The surface covered by this nanobody is mostly helical, with a stretch of loop alongside, and mixes hydrophobic side chains with charged ones. It belongs to a TraR/DksA family transcriptional regulator from Gammaproteobacteria.

Target: MDTKQIKNKLLAQRAELLRRVAAIKADFAQGKPADFSEQTTESENDDVLRSLRLEAETEIRQINRALEQIDAGEYGTCERCGDAIPAGRLEAIPEATLCTRCA

Starting nanobody: QVQLQESGGGLVQSGGSLRLSCAASRNISSILEVGWYRQAPGNQRELVASIFSSGSTDYVDSVKGRFTISRDIAENTVYLQMNSLNPEDTAVYYCKGLSFDSGSFKTYWGKGTQVTVSS

The predicted pose of the binder on its target:
Amino acid sequence: MDTKQIKNKLLAQRAELLRRVAAIKADFAQGKPADFSEQTTESENDDVLRSLRLEAETEIRQINRALEQIDAGEYGTCERCGDAIPAGRLEAIPEATLCTRCA
Amino acid sequence: QVQLQESGGGLVQSGGSLRLSCAASRNISSILEVGWYRQAPGNQRELVASIFSSGSTDYVDSVKGRFTISRDIAENTVYLQMNSLNPEDTAVYYCKGLSFDSGSFKTYWGKGTQVTVSS
């Protein structure tokens, strides 16, 4: 896979996750129902939104690490054992920095 | 817009099991989270279990070890397997989906399915 194509894909994924995190932060900072369908369900979503923010921030960190590997010319090499990450794994999970065994 | 349809509720004896289904009108892998909630008469609706698009799951303490949330992406269905039921589990169970579309979150609710656990 072309490294430039992978980098563009990772940047697009990160941008979407950053928008999601920003929307969650804005909702909590204002205390208003944002774009949820009904005001009565606002508190029911709080734990879900906290979990979604945590997942998004974790995924952003993984993407940032993969982008660092691309810039260093090391993309596709497992950070733990040094083996090549299988091409099929990188197709499915472009942000992967560990091979299947070390993941 | 997402439509959610619950099924599988009913009457069961204490100690018994039920499996609830939540069928979605679109690909459930594109829905950020699907959750099961329940509401007993006179009580607030409470979260029971969630499954996220990542596959991660979460449970309220009172159902851990007894309930299992899962999904079948090919069938666009989320399941709640409820084991070791007791009368305190009696409630209307609702399926809820959360999506992020065009910079905003959207919440979708099913109509609910009654679960009654007799002693």

The structures and binding effects described here were all computed, and none was measured. Numbering runs sequentially along each chain, without an antibody scheme. Mutations are always in the nanobody, and the parent is the best design up to that point.

The first mutant combined L32Q, S54H, F100V and F105I. L32 in CDR1 had rested on target R20 and L52, and S54 in CDR2 had hydrogen-bonded to target E55. In CDR3, F100 had covered target E16, R19, R20 and A23, and F105 target R20, A23, I24 and L49. The set was predicted to diminish binding and gave no reliable pose. Losing two rings probably cost buried surface.

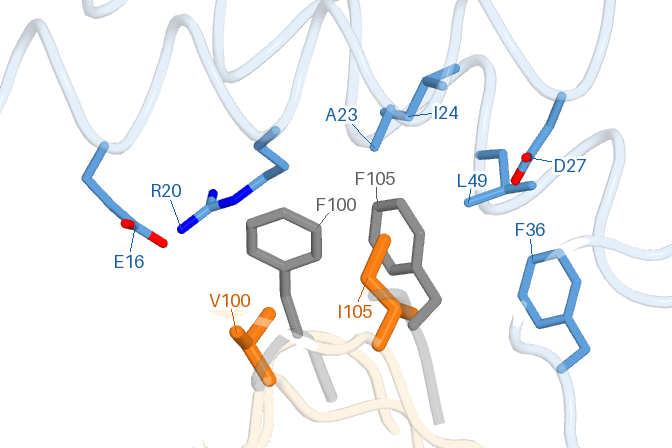
F105I and F100V laid onto the parent's pose near target R20, A23, I24 and L49, with old side chains gray, new ones orange and target residues blue. Throughout, dashed lines are the polar contacts of just the one model drawn; the description keeps to bonds found in a majority of the models.

Next came E33H, S104R and K106R. E33 in CDR1 had leaned on target V48, while the two CDR3 residues had no lasting contacts. Together they were predicted to boost binding, and this became the parent. H33 still touched V48 and neither arginine engaged the target, so contacts don't explain the gain. Added positive charge may have suited the site's acidic residues.

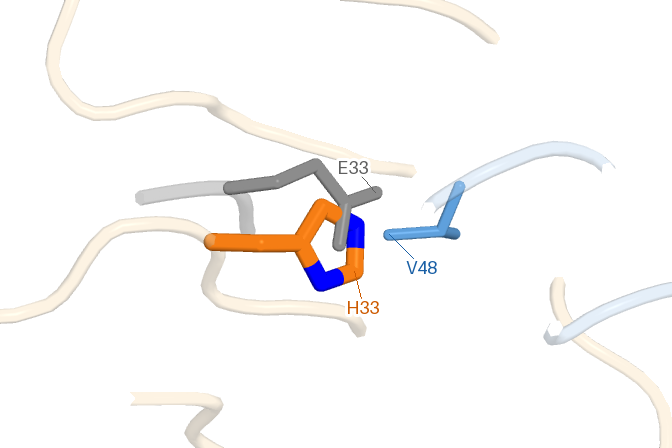
E33H beside target V48.

L32F, S50D, F52Q and L98N followed. L32 had touched target R20 and L52, and F52 in CDR2 had lain against target S51 and L52. S50 had no stable partner, and L98 only grazed target V48, L49 and L52. Predicted binding was greatly diminished, and the binder's placement was uncertain. Three more polar residues near a hydrophobic patch may have been costly to bury.

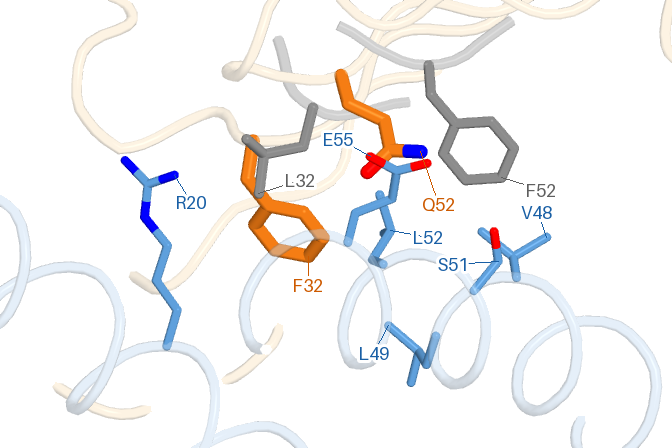
F52Q and L32F near target R20, S51 and L52.

L32P, F52I and S54T altered the residues meeting target R20, S51, L52 and E55. This mutant was also predicted to diminish binding sharply, with no dependable pose. Proline could have distorted CDR1, and the two beta-branched residues could have crowded CDR2.

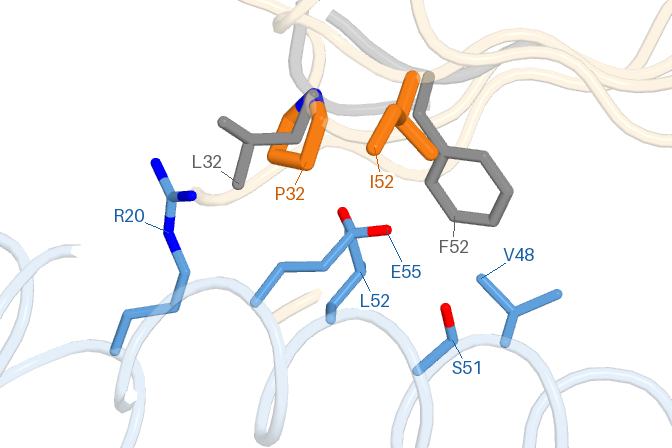
F52I and L32P near target R20, L52 and E55.

Another mutant joined L32M and F52I, whose old side chains shared target L52, with F100S, where the ring had covered target R19, R20 and A23. A large drop in binding was predicted. No convincing complex emerged, though serine could hardly have replaced the ring's surface.

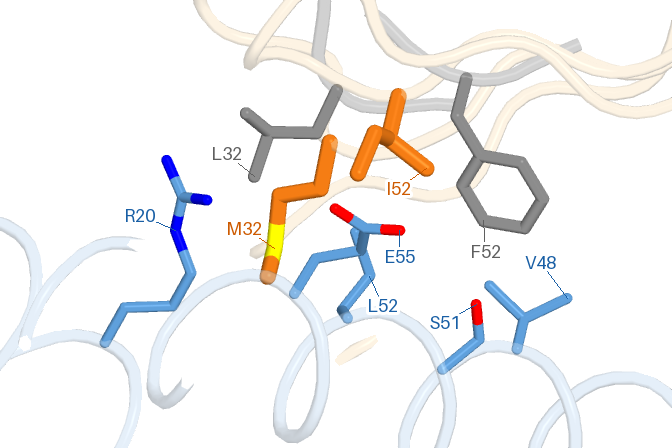
F52I and L32M around target S51 and L52.

L32W, S56N, K96S and F100E came together. L32 and F100 had both touched target R20, S56 had brushed target E55, and K96 in CDR3 had hydrogen-bonded to target N45. The combination was predicted to diminish binding and left the pose unresolved. Glutamate near the target's arginines might look attractive, but it offers little nonpolar surface, and S96 was probably too short to reach N45.

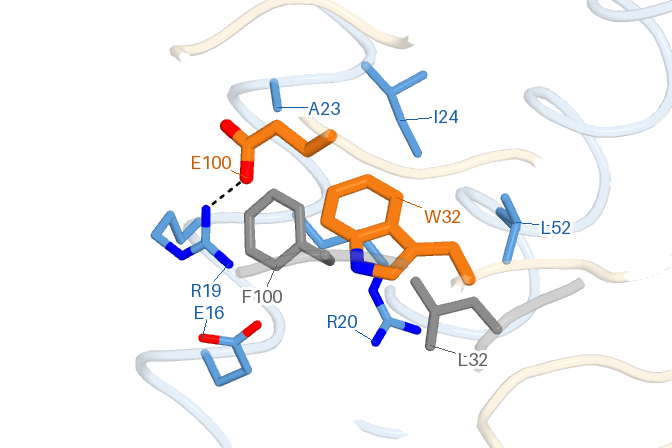
L32W and F100E near target R19, R20 and L52.

H33E, F52L, R104L and F105G replaced the histidine on target V48, the ring on target S51 and L52, an unengaged arginine, and the ring on target R20, A23, I24 and L49. Binding was predicted to diminish steeply. There was no trustworthy pose, but glycine would presumably have left that last patch uncovered.

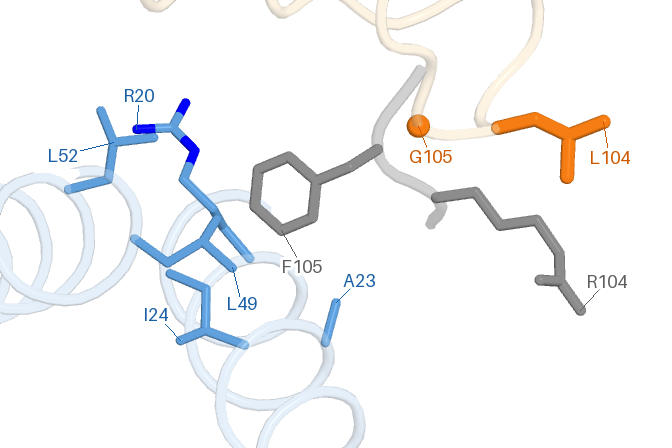
F105G and R104L laid onto the parent's pose near target A23, I24 and L49.

Then came F52K, K96R, F105Y and T107S. The two phenylalanines had occupied those same patches, K96 had bonded to target N45, and T107 had no persistent contact in this parent. These mutations were predicted to boost binding, and all four were carried forward. K52 still lay against target S51 and L52, adding a hydrogen bond to S51 and a salt bridge to target E55. Y105 kept the ring's packing and bonded to the backbone of target R20, R96 retained N45, and S107 grazed target D35. Adding polar bonds while preserving packing probably helped, though no single mutation can be credited.

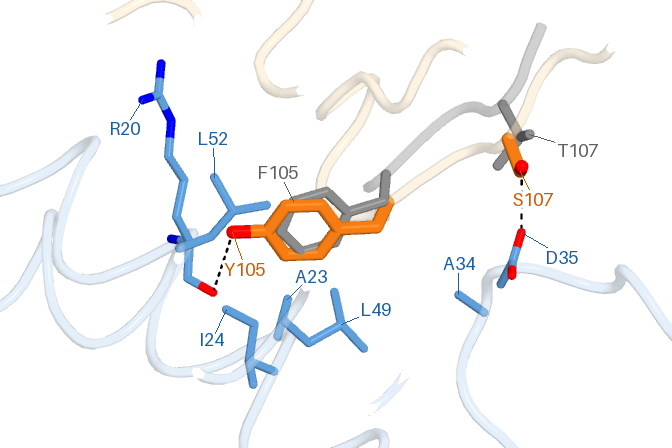
F105Y and T107S near target R20, I24, D35 and L49.

S56R and Y105L changed a serine at the edge of target E55 and the tyrosine that had bonded to target R20 and reached target L49. The pair was predicted to diminish binding. R56 formed no salt bridge, and L105 touched target A23, I24 and D27 but lost R20 and L49. Leucine seemed unable to span the patch as a ring did.

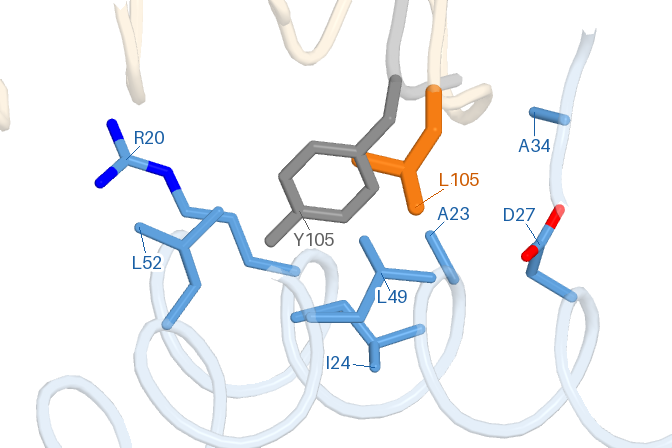
Y105L among target R20, A23, I24, D27 and L49.

D58K and L98V were tried next. D58 in CDR2 had no regular partner, and L98 in CDR3 had only skimmed target V48, L49 and L52. A boost in binding was predicted, making this the parent. V98 packed against target F36, framework Y37 gained a hydrogen bond to target E44, and L32 regained target L52. K58 stayed unengaged. The smaller valine may have made room for the target's loop, or the charge reversal may have helped from a distance.

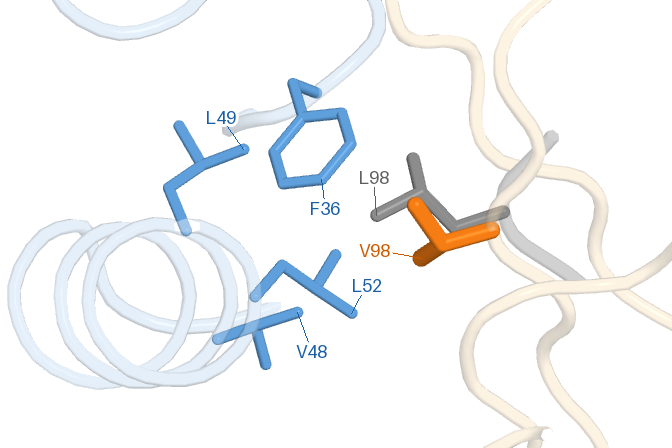
L98V near target F36, V48, L49 and L52.

H33E, K52F and R96K restored three starting residues. H33 had touched target V48, K52 had bonded to target S51 and E55, and R96 to target N45. The reversions were predicted to diminish binding substantially. E33 and F52 still packed, but the salt bridge and S51 bond vanished, and K96 hardly reached N45. This suggested that charge and polar bonding mattered here beyond packing alone.

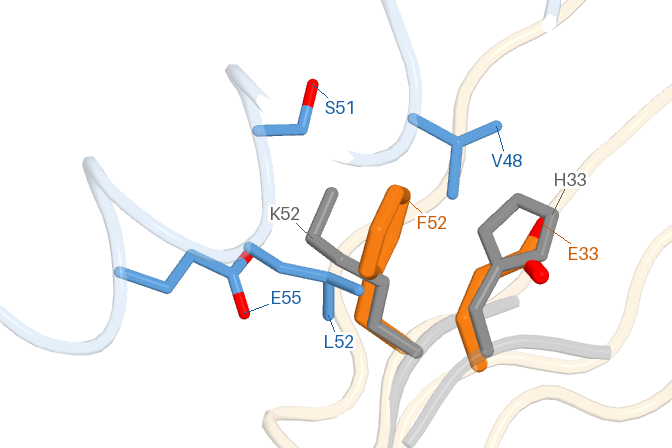
K52F and H33E near target V48, S51, L52 and E55.

S56P, F100R and S107L replaced the serine bordering target E55, the ring over target E16, R19, R20 and A23, and a serine that by now bonded to the backbone of target D35 and touched target F36. The prediction was for much diminished binding, without a settled pose. R100 may have been repelled by the target's arginines, and leucine had no hydroxyl to offer D35.

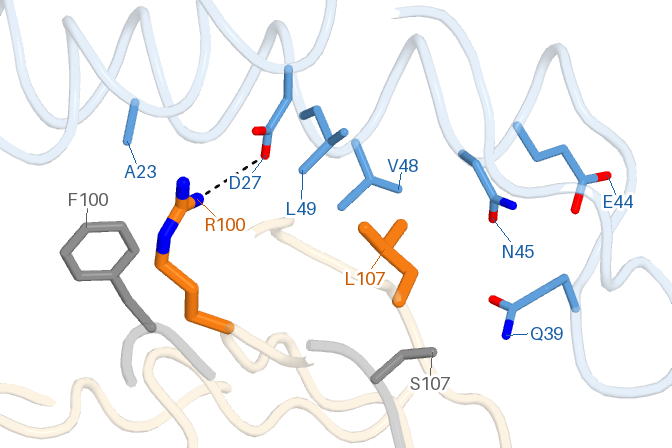
S107L and F100R with target A23, D27, N45 and V48.

F100Y, Y105R and S107T involved that same ring and serine, plus the tyrosine that now contacted target R20, A23, I24, F36, L49 and L52. They were predicted to diminish binding markedly. Y100 shifted onto much of the tyrosine's former patch and bonded to target D27, while R105 and R96 formed salt bridges with target E38, to which T107 also bonded. V98 lost target F36, and framework R45 lost its bonds to target Q39 and T40. The new polar contacts apparently could not repay the rearrangement.

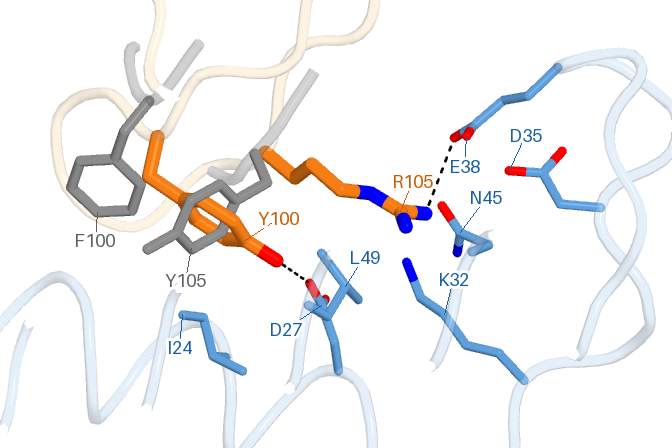
Y105R and F100Y near target I24, D27, E38 and L49.

S54H, R96L and V98I changed the residues bonded to target E55 and N45 and the valine against target F36. Predicted binding diminished heavily, and no pose could be trusted. Leucine could not have kept the N45 bond, and the other two side chains may have been too bulky.

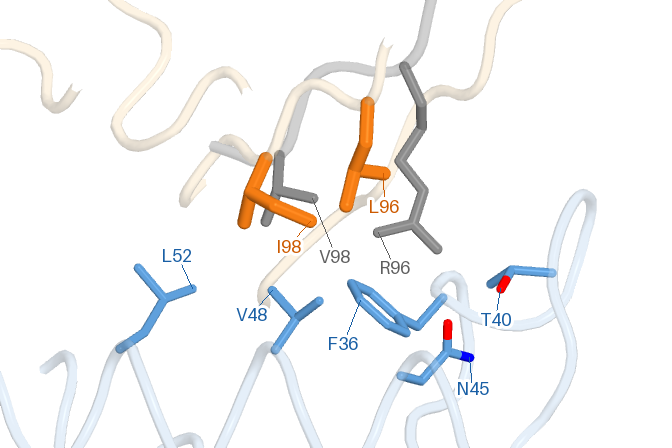
V98I and R96L near target F36, N45 and V48.

K52R, F100V and G103D replaced the lysine on target S51, L52 and E55, the ring on target E16, R19, R20 and A23, and a glycine just touching A23. This too was predicted to diminish binding greatly. R52 kept the salt bridge but lost the S51 bond, V100 only brushed R20, and D103 made slight contact with R19 and A23. Lost packing at position 100 was a likely contributor.

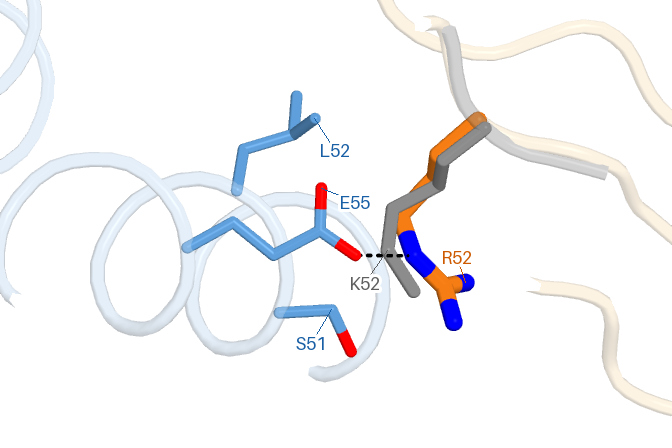
K52R beside target S51, L52 and E55.

L32I and Y105R changed two residues that had both touched target R20 and L52, with the tyrosine also covering target A23, I24, F36 and L49. Binding was predicted to diminish severely, and the pose was unreliable. A charged group in that largely nonpolar pocket was the more obvious liability, although isoleucine's shape could also have mattered.

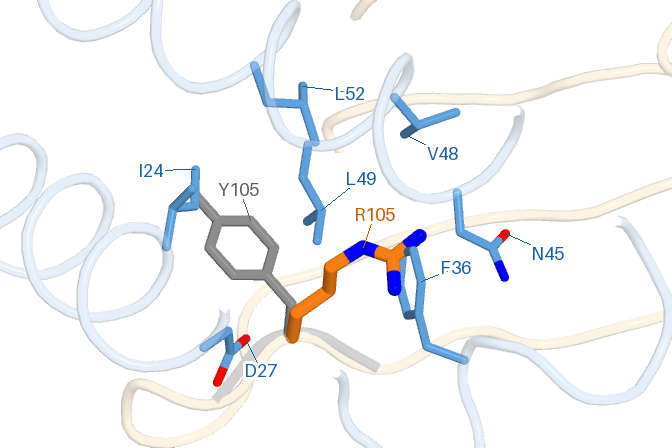
Y105R laid onto the parent's pose near target I24, F36, L49 and L52.

The best design was therefore the parent made by D58K and L98V, which also carried E33H, F52K, K96R, S104R, F105Y, K106R and T107S. It was predicted to bind far better than the start, with moderate confidence in the modelled interface.

Final nanobody: QVQLQESGGGLVQSGGSLRLSCAASRNISSILHVGWYRQAPGNQRELVASIKSSGSTKYVDSVKGRFTISRDIAENTVYLQMNSLNPEDTAVYYCRGVSFDSGRYRSYWGKGTQVTVSS

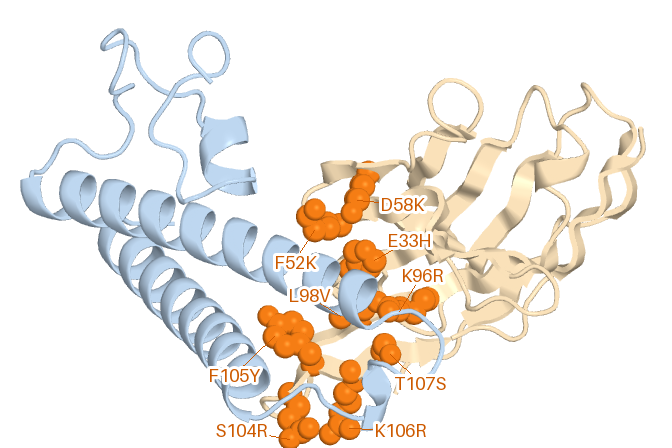
The final complex, with the target pale blue, the nanobody pale orange and side chains that differ from the start as orange spheres.

For this target, the predictions favored two aromatic rings in CDR3: phenylalanine at 100 across target E16, R19, R20 and A23, and tyrosine at 105 in the pocket around target I24, F36 and L49. Leucine at 32 and a compact valine at 98 extended the packing. Around that core, they favored lysine at 52 and serine at 54 for target E55, arginine at 96 for target N45, and serine at 107 for the backbone of target D35. Histidine at 33 covered target V48, while framework Y37, R45, L47 and W109 met target Q39, T40 and E44.

The predictions disfavored small, aliphatic or charged replacements for either ring, any tested substitute for L32, and loss of the long basic side chain at 96. Designs that gained positive charge at the periphery while keeping the core sometimes fared better, but new salt bridges did not make up for disrupted packing. Since every mutant carried several mutations, these single-position preferences remain inferences.